# An antibody Fv against a DUF3253 protein

A glutamate on a strand, next to a short alanine–glycine loop and near a helical face, marks this site on a DUF3253 domain-containing protein from Pseudomonadota. All structures and binding effects here are computed, with no experimental measurements behind them.

Target: MIDSDPIDRISAAIMDYLAIRPQAADSLEGIHHWWINWAGQEAPLEMTQLALESLAAKGQLQVRLLAGREIWSRAPAKQG

Starting Fv: VH: QVQLKQSGPGLVQPSQSLSITCTVSGFSLSYNKVHWVRQSPGKGLEWLGVIGLAGVKFYNTPFTSRLSINKDNSKSQVFFKMNSLQSNDTAIYYCARNEMLEYGILDYWGQGTLVTVSA VL: DILLTQSPVILSVSPGERVSFSCRASQSIGENLHWYQQRTNGSPRLLIKYASTLADGIPSRFSGSGSGTDFTLSINSVESEDIADYYCQQAYEYPLTFGAGTKLELK

The two are predicted to dock like this:
Amino acid sequence: MIDSDPIDRISAAIMDYLAIRPQAADSLEGIHHWWINWAGQEAPLEMTQLALESLAAKGQLQVRLLAGREIWSRAPAKQG
Amino acid sequence: QVQLKQSGPGLVQPSQSLSITCTVSGFSLSYNKVHWVRQSPGKGLEWLGVIGLAGVKFYNTPFTSRLSINKDNSKSQVFFKMNSLQSNDTAIYYCARNEMLEYGILDYWGQGTLVTVSA
Amino acid sequence: DILLTQSPVILSVSPGERVSFSCRASQSIGENLHWYQQRTNGSPRLLIKYASTLADGIPSRFSGSGSGTDFTLSINSVESEDIADYYCQQAYEYPLTFGAGTKLELK
Repeated sequence: MIDSDPIDRISAAIMDYLAIRPQAADSLEGIHHWWINWAGQEAPLEMTQLALESLAAKGQLQVRLLAGREIWSRAPAKQG
Repeated sequence: QVQLKQSGPGLVQPSQSLSITCTVSGFSLSYNKVHWVRQSPGKGLEWLGVIGLAGVKFYNTPFTSRLSINKDNSKSQVFFKMNSLQSNDTAIYYCARNEMLEYGILDYWGQGTLVTVSA
Repeated sequence: DILLTQSPVILSVSPGERVSFSCRASQSIGENLHWYQQRTNGSPRLLIKYASTLADGIPSRFSGSGSGTDFTLSINSVESEDIADYYCQQAYEYPLTFGAGTKLELK
């Protein structure tokens, strides 16, 4: 049995959502509540924020400040 | 109690790199962002950039080629480096705390580091 | 970038007077406007967040109002410790920007 890091599990859930809905974008709160199925085991918002930043550091997500909120979306494809 | 303590030189060599360390206490860099802002008589308060919980960075556009913000969460330290300083970079440089859900609100500031760059 | 225009540049008052500081944004920013106080030789101190919410530990004589493009910071009875520079700052979008400040001084 492998007990993954909670950040890695949340990160996977976010990327699974984006695999189905590649144009989706939302705030931390929206992603936390609507993109992730917690199955009764909801983590603190801070864990979702750490996951979002980890994915952005890997180049998988991007973030912008829009209308007073940070909005996360899939990073654009790298152009050659 | 929340504190941001800045170390680094009060006076700096002209035309060189600036390095400032912001050491935080009373809060965790794993749950808080840190911004850098400078203040000069000519331009007032000018936002330079931010580093997030996991190290995601956003720099103000004029500084992207010469600014580097890094951190070590375990040491409670944020590192500011700016290269190729010119005389118009003379300013007081501040680090400031930003709580996760208070987007862009700078609730606690360091004491400031005066940087003087001669012509 | 969003420009914040503060007026007046200097306010000269006597203790006990009511004063108001103006900040005008170059576009609508909702309530994403924050106010800071900076005393001589001090660092900025957060006073008001989201246009009208007092930050922790800020005396009730301070208040803020406005939304969209026009914002006001008020002190209902100035005390000598309120002598400082006052700045507005927007967090509607990056880059974060500040007004040029209003200096409050004692007559």

Numbering is sequential along each chain. Binder residues are labelled heavy or light. Each mutant is built on and compared with the template, the best design so far.

## The target's loop and strands

What does light p.Tyr92Pro do? This CDR-L3 tyrosine rests on target Ala67 and forms backbone hydrogen bonds with Ala67 and Gly68. The substitution is predicted to weaken binding greatly, and no reliable pose emerges. Proline lacks an amide hydrogen and restricts the backbone, which probably disrupts that pairing.

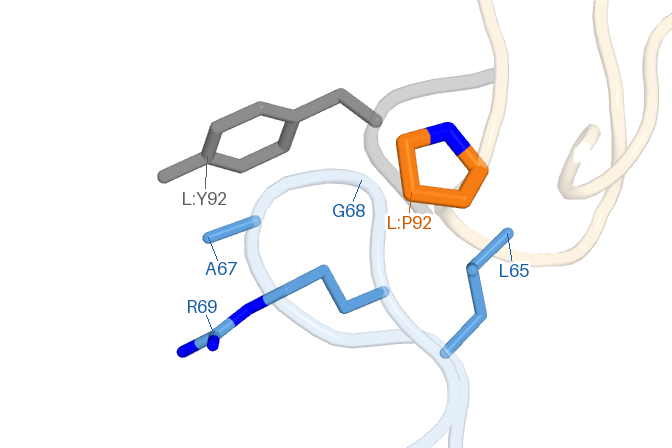
Light p.Tyr92Pro, overlaid on the template's pose near target Ala67 and Gly68, with the old side chain gray, the new orange and target residues blue. Here and below, any dashes link polar atoms that lie close in one sampled model; only those that persist from model to model count as bonds in the text.

How do heavy p.Tyr103Ile and light p.Tyr94Leu fare together? Heavy Tyr103, in CDR-H3, hydrogen-bonds to target Glu29 and lies against Gly68, Arg69 and Glu70. Light Tyr94 contacts target Leu65 and hydrogen-bonds to Glu70. The pair is computed to be highly favorable and enters the template. Isoleucine meets target Glu70, leucine keeps Leu65, and heavy Tyr31 shifts from target Glu46 to Leu50. Smaller aliphatic groups may let the binder settle better, though neither substitution can be credited alone.

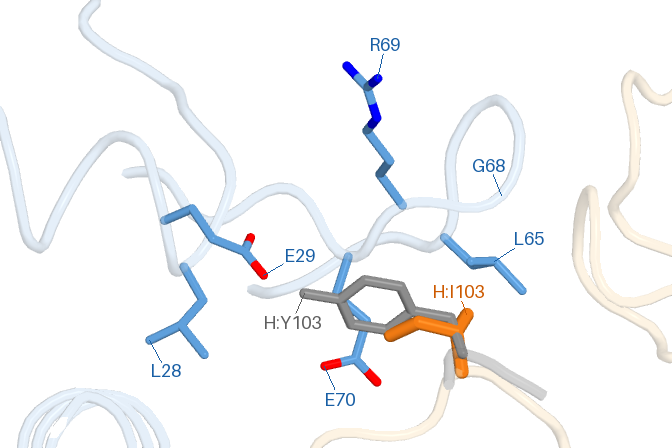
Heavy p.Tyr103Ile near target Glu29, Gly68, Arg69 and Glu70.

## The helical face and CDR-L3

What follows from heavy p.Leu101Met? In the template, this CDR-H3 leucine sits against target Glu46 and Gln49. Much weaker binding is predicted. Methionine reaches target Leu28 and Leu45 and keeps Glu46, but leaves Gln49. Leucine's compact, branched shape may fit better.

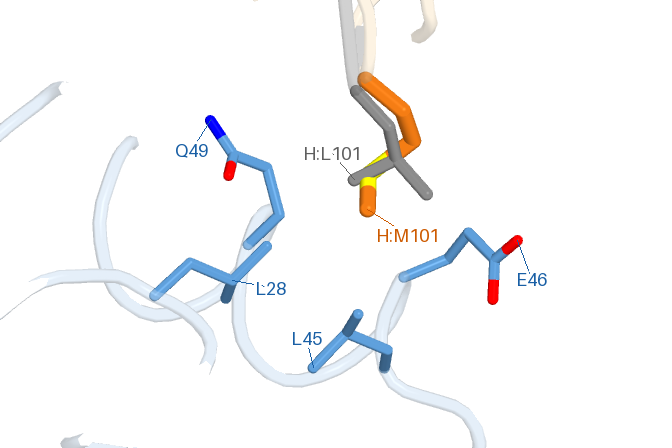
Heavy p.Leu101Met among target Leu28, Leu45, Glu46 and Gln49.

Does heavy p.Ser30Ala matter? The CDR-H1 serine only grazes target Leu50. Predicted binding is essentially unchanged, and the template stays. Alanine is equally peripheral, suggesting that the hydroxyl contributes little.

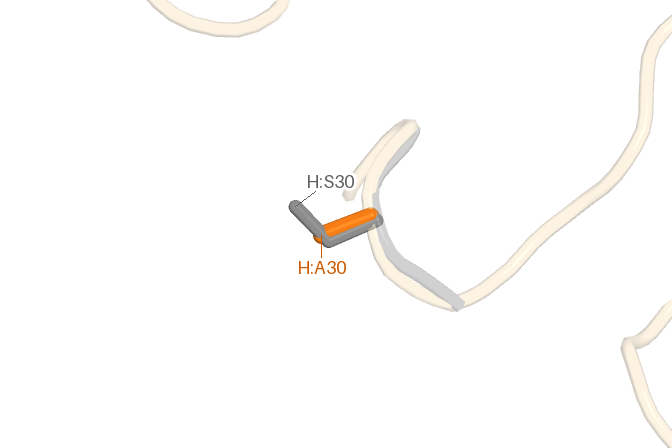
Heavy p.Ser30Ala, with no target residue near enough to draw.

What about heavy p.Gly52Leu with light p.Glu93Ile? The CDR-H2 glycine brushes target Glu53, and the CDR-L3 glutamate brushes target Leu65. This mutant is computed to be strongly unfavorable. The new leucine presses on target Glu53, isoleucine remains marginal, and heavy Leu53 gains a backbone hydrogen bond to target Glu53. Covering a carboxylate with hydrocarbon may be costly, but either substitution could be responsible.

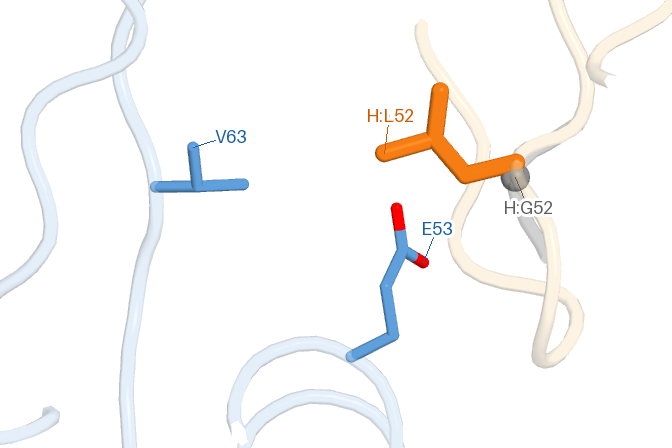
Heavy p.Gly52Leu beside target Glu53 and Val63.

How does heavy p.Leu101Asp compare? It replaces the leucine lying on target Glu46 and Gln49. A large loss of binding is predicted, with no dependable pose. Aspartate probably sacrifices nonpolar packing while bringing negative charge close to target Glu46.

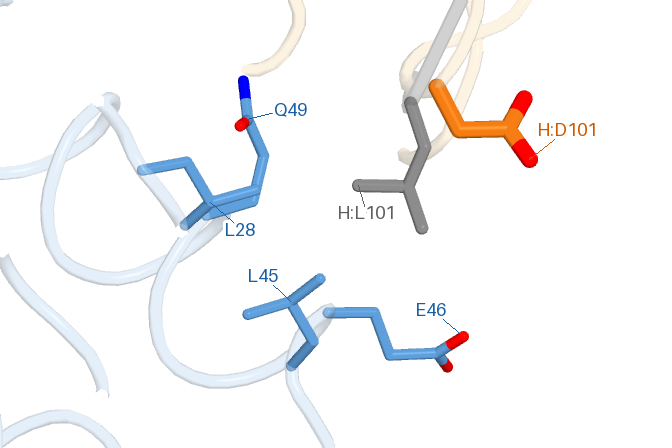
Heavy p.Leu101Asp near target Leu28, Leu45, Glu46 and Gln49.

What is the effect of light p.Glu93Asp? The glutamate has only fleeting contact with target Leu65. Shortening it is predicted to weaken binding. Aspartate does form a hydrogen bond to the backbone of target Ala67, so the contacts do not explain the loss.

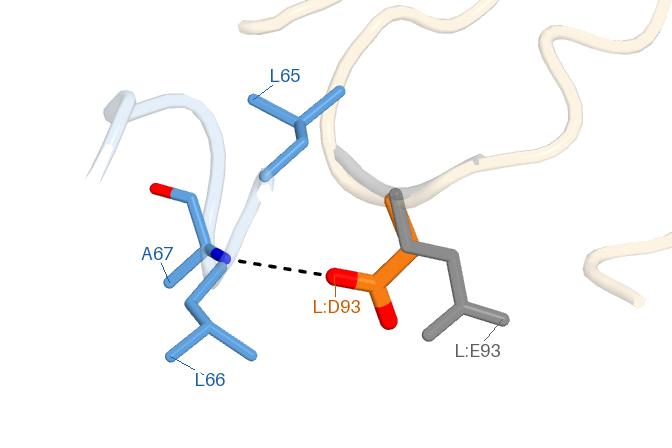
Light p.Glu93Asp beside target Leu65, Leu66 and Ala67.

## Around the target's Glu70 and adjoining loop

What happens with heavy p.Lys33Val? This CDR-H1 lysine forms a salt bridge with target Glu70. The substitution is computed to be very unfavorable, and the model finds no convincing pose. Short, uncharged valine cannot replace the bridge, which likely anchors the complex.

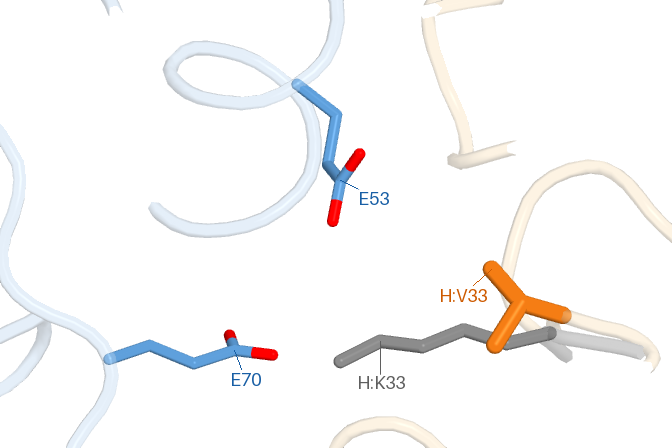
Heavy p.Lys33Val, overlaid on the template's pose near target Glu53 and Glu70.

Does light p.Asn32Ser make a difference? The CDR-L1 asparagine skims target Ala67 and Gly68. The computed effect is neutral, so the template stands. Serine skims only Gly68, and such faint contacts probably matter little.

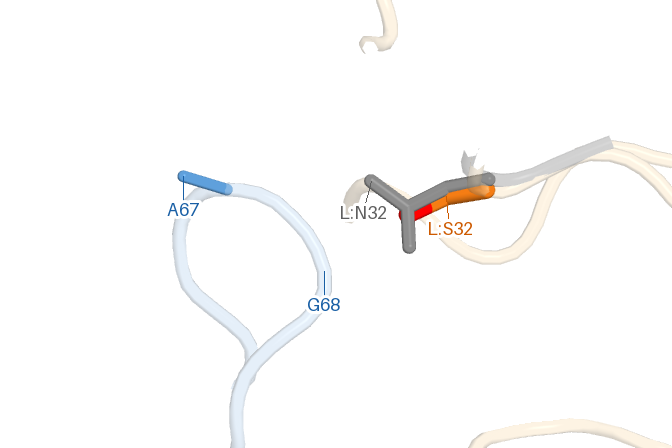
Light p.Asn32Ser near target Ala67 and Gly68.

How does light p.Tyr92Phe behave? Tyrosine contacts target Ala67 and pairs with the backbone of Ala67 and Gly68. Binding is predicted to stay about level, and tyrosine is retained. Phenylalanine preserves all these interactions, so the hydroxyl appears dispensable.

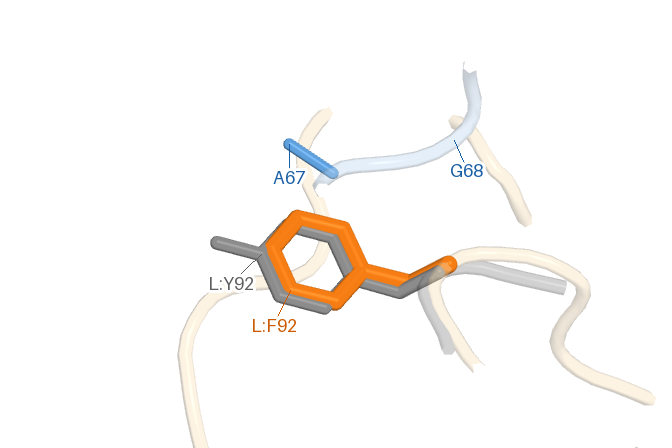
Light p.Tyr92Phe against target Ala67 and Gly68.

## The heavy-chain loops and their surroundings

What does heavy p.Tyr31Gln change? This CDR-H1 ring lies on target Leu50. The mutant is computed to be unfavorable. Glutamine makes no lasting target contact, and losing touch with the leucine may account for the cost.

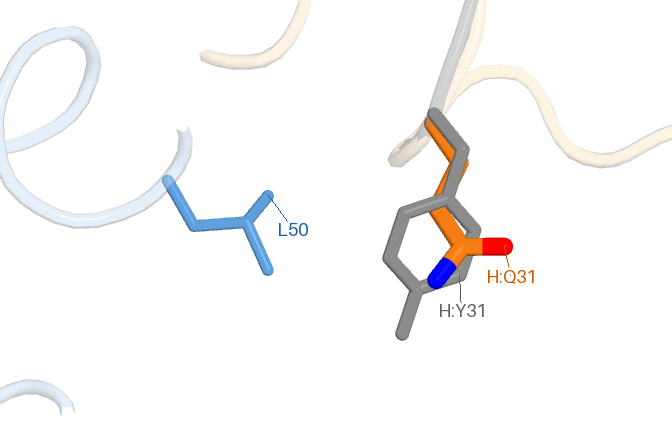
Heavy p.Tyr31Gln near target Leu50.

And heavy p.Asn98Gln? This CDR-H3 asparagine has no persistent contact with the target. The substitution is predicted to strengthen binding and joins the template. Glutamine makes no steady contact either, but heavy Lys33 gains a salt bridge to target Glu53. The benefit may be indirect, through the positioning of neighboring side chains.

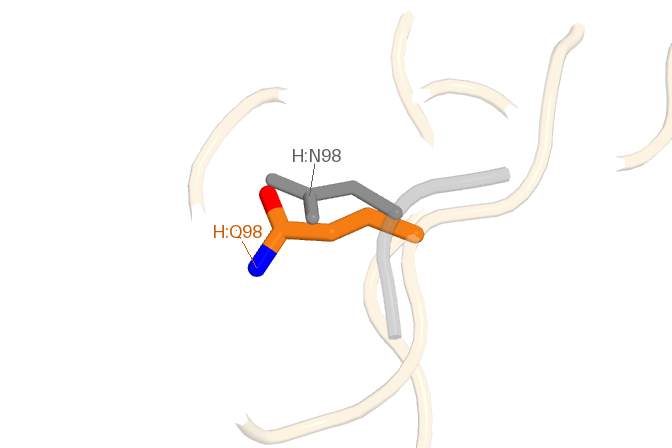
Heavy p.Asn98Gln, with no target residue within drawing range.

What comes of combining heavy p.Asn32Tyr and light p.Glu93Gln? The CDR-H1 asparagine has no stable target contact, while the glutamate grazes target Leu65. Together they are predicted to weaken binding sharply. Neither new residue gains contacts, but heavy Met100 loses target Gln49 and Leu50, while heavy Ile103 picks up target Arg69. CDR-H3 may have shifted, though the two effects cannot be separated.

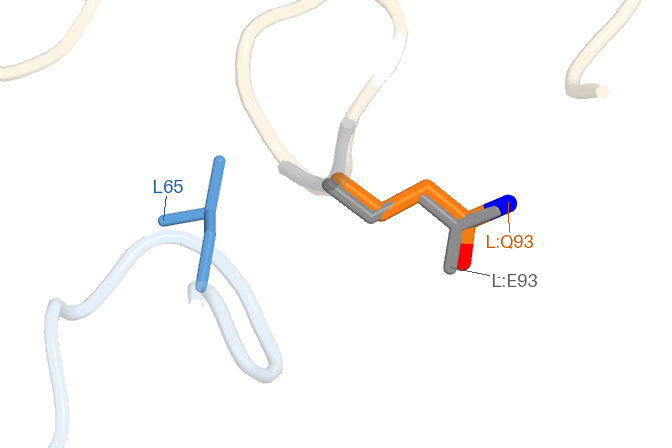
Light p.Glu93Gln beside target Leu65.

What does heavy p.Gly52Arg do? The glycine hardly reaches target Glu53. This substitution is computed to be favorable and is carried into the template. Arginine lies along target Glu53 and Val63 and forms salt bridges with Glu53 and Glu70, while heavy Lys33 gives up its bridge to target Glu53. A long, positive side chain plausibly suits the gap between these acids.

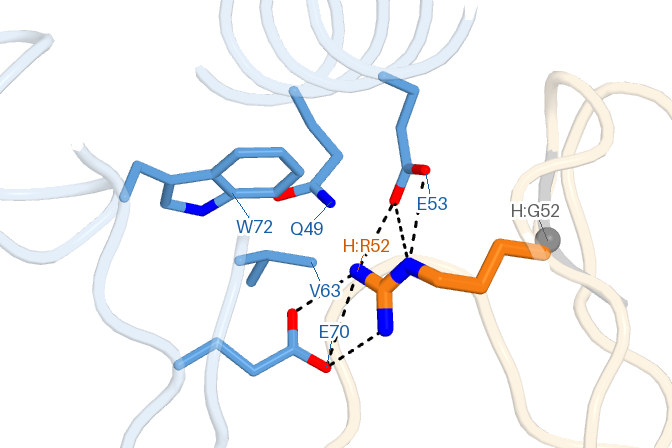
Heavy p.Gly52Arg among target Glu53, Val63 and Glu70.

How do heavy p.Arg52Leu and heavy p.Ile103Ala act together? Arginine bridges target Glu53 and Glu70, and isoleucine now covers target Gly68, Arg69 and Glu70. Predicted binding falls steeply, and no trustworthy pose remains. Lost charge pairing and reduced packing could each contribute.

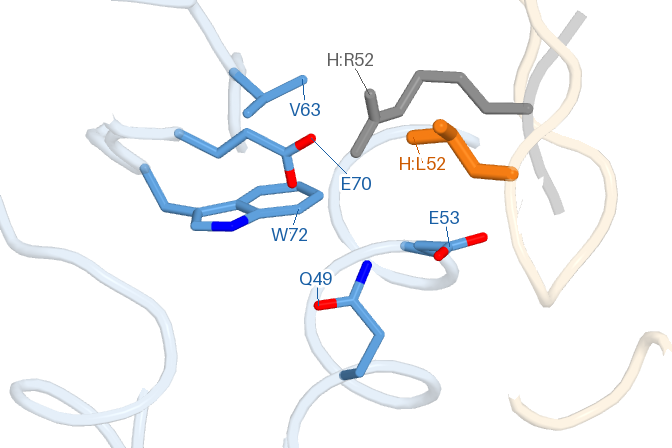
Heavy p.Arg52Leu near target Glu53, Val63 and Glu70.

What about heavy p.Tyr31Arg? The tyrosine still rests on target Leu50. No appreciable change in binding is predicted, and the template keeps tyrosine. Arginine stays in faint contact with Leu50, which may be why it is tolerated where glutamine is not.

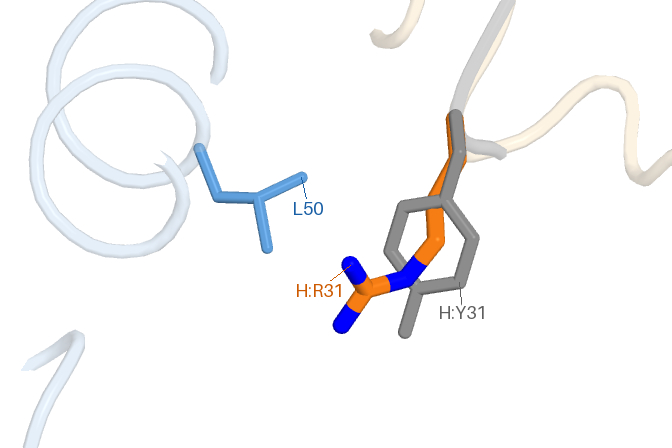
Heavy p.Tyr31Arg beside target Leu50.

## CDR-L3 at the target's loop

How does light p.Tyr92Phe fare in the current template? Tyrosine still holds target Ala67 and Gly68 through backbone hydrogen bonds and leans on Ala67. The substitution is again computed to be neutral and is not adopted. Phenylalanine makes the same contacts, consistent with a role for backbone and ring.

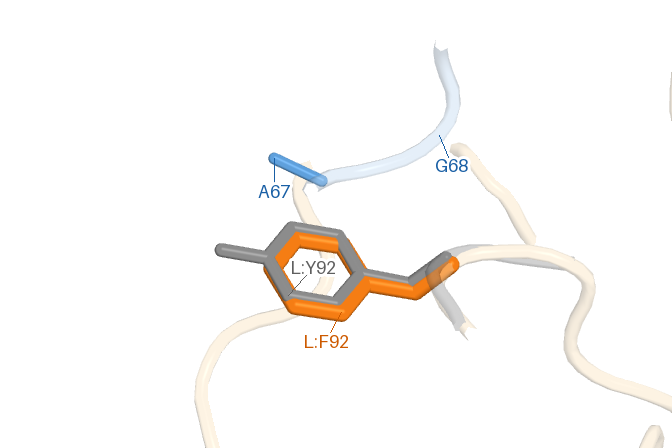
Light p.Tyr92Phe in the current template, beside target Ala67 and Gly68.

## What the target wants

The best design carries heavy p.Gly52Arg, p.Asn98Gln and p.Tyr103Ile, plus light p.Tyr94Leu. It is predicted to bind much more strongly than the starting Fv, with a confidently modelled interface.

Final Fv: VH: QVQLKQSGPGLVQPSQSLSITCTVSGFSLSYNKVHWVRQSPGKGLEWLGVIRLAGVKFYNTPFTSRLSINKDNSKSQVFFKMNSLQSNDTAIYYCARQEMLEIGILDYWGQGTLVTVSA VL: DILLTQSPVILSVSPGERVSFSCRASQSIGENLHWYQQRTNGSPRLLIKYASTLADGIPSRFSGSGSGTDFTLSINSVESEDIADYYCQQAYELPLTFGAGTKLELK

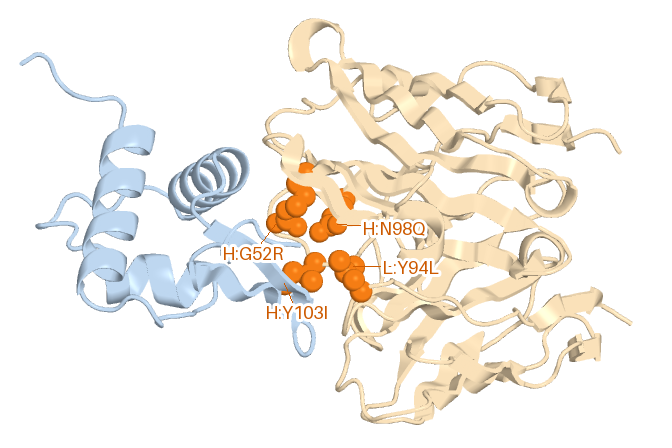
The final complex, with the target pale blue, the binder pale orange and side chains that differ from the start as orange spheres.

The predictions favor long, positive side chains facing the target's acids: heavy Lys33 for Glu70, and heavy Arg52 for both Glu53 and Glu70. Glutamine is preferred to asparagine at heavy 98, apparently in a supporting role.

Around these charges, they favor nonpolar packing. Heavy Leu101 and Met100 cover the helix at target Glu46 and Gln49, with heavy Tyr31 or a tolerated arginine near target Leu50. Heavy Ile103 and light Leu94, favorable as a pair, meet target Glu70 and Leu65 respectively. At light 92, either tyrosine or phenylalanine supports backbone pairing with target Ala67 and Gly68.

The predictions argue against proline at light 92, aspartate at light 93, valine at heavy 33, glutamine at heavy 31, and methionine or aspartate at heavy 101. Leucine at heavy 52 is also suspect, although it appears only alongside other substitutions.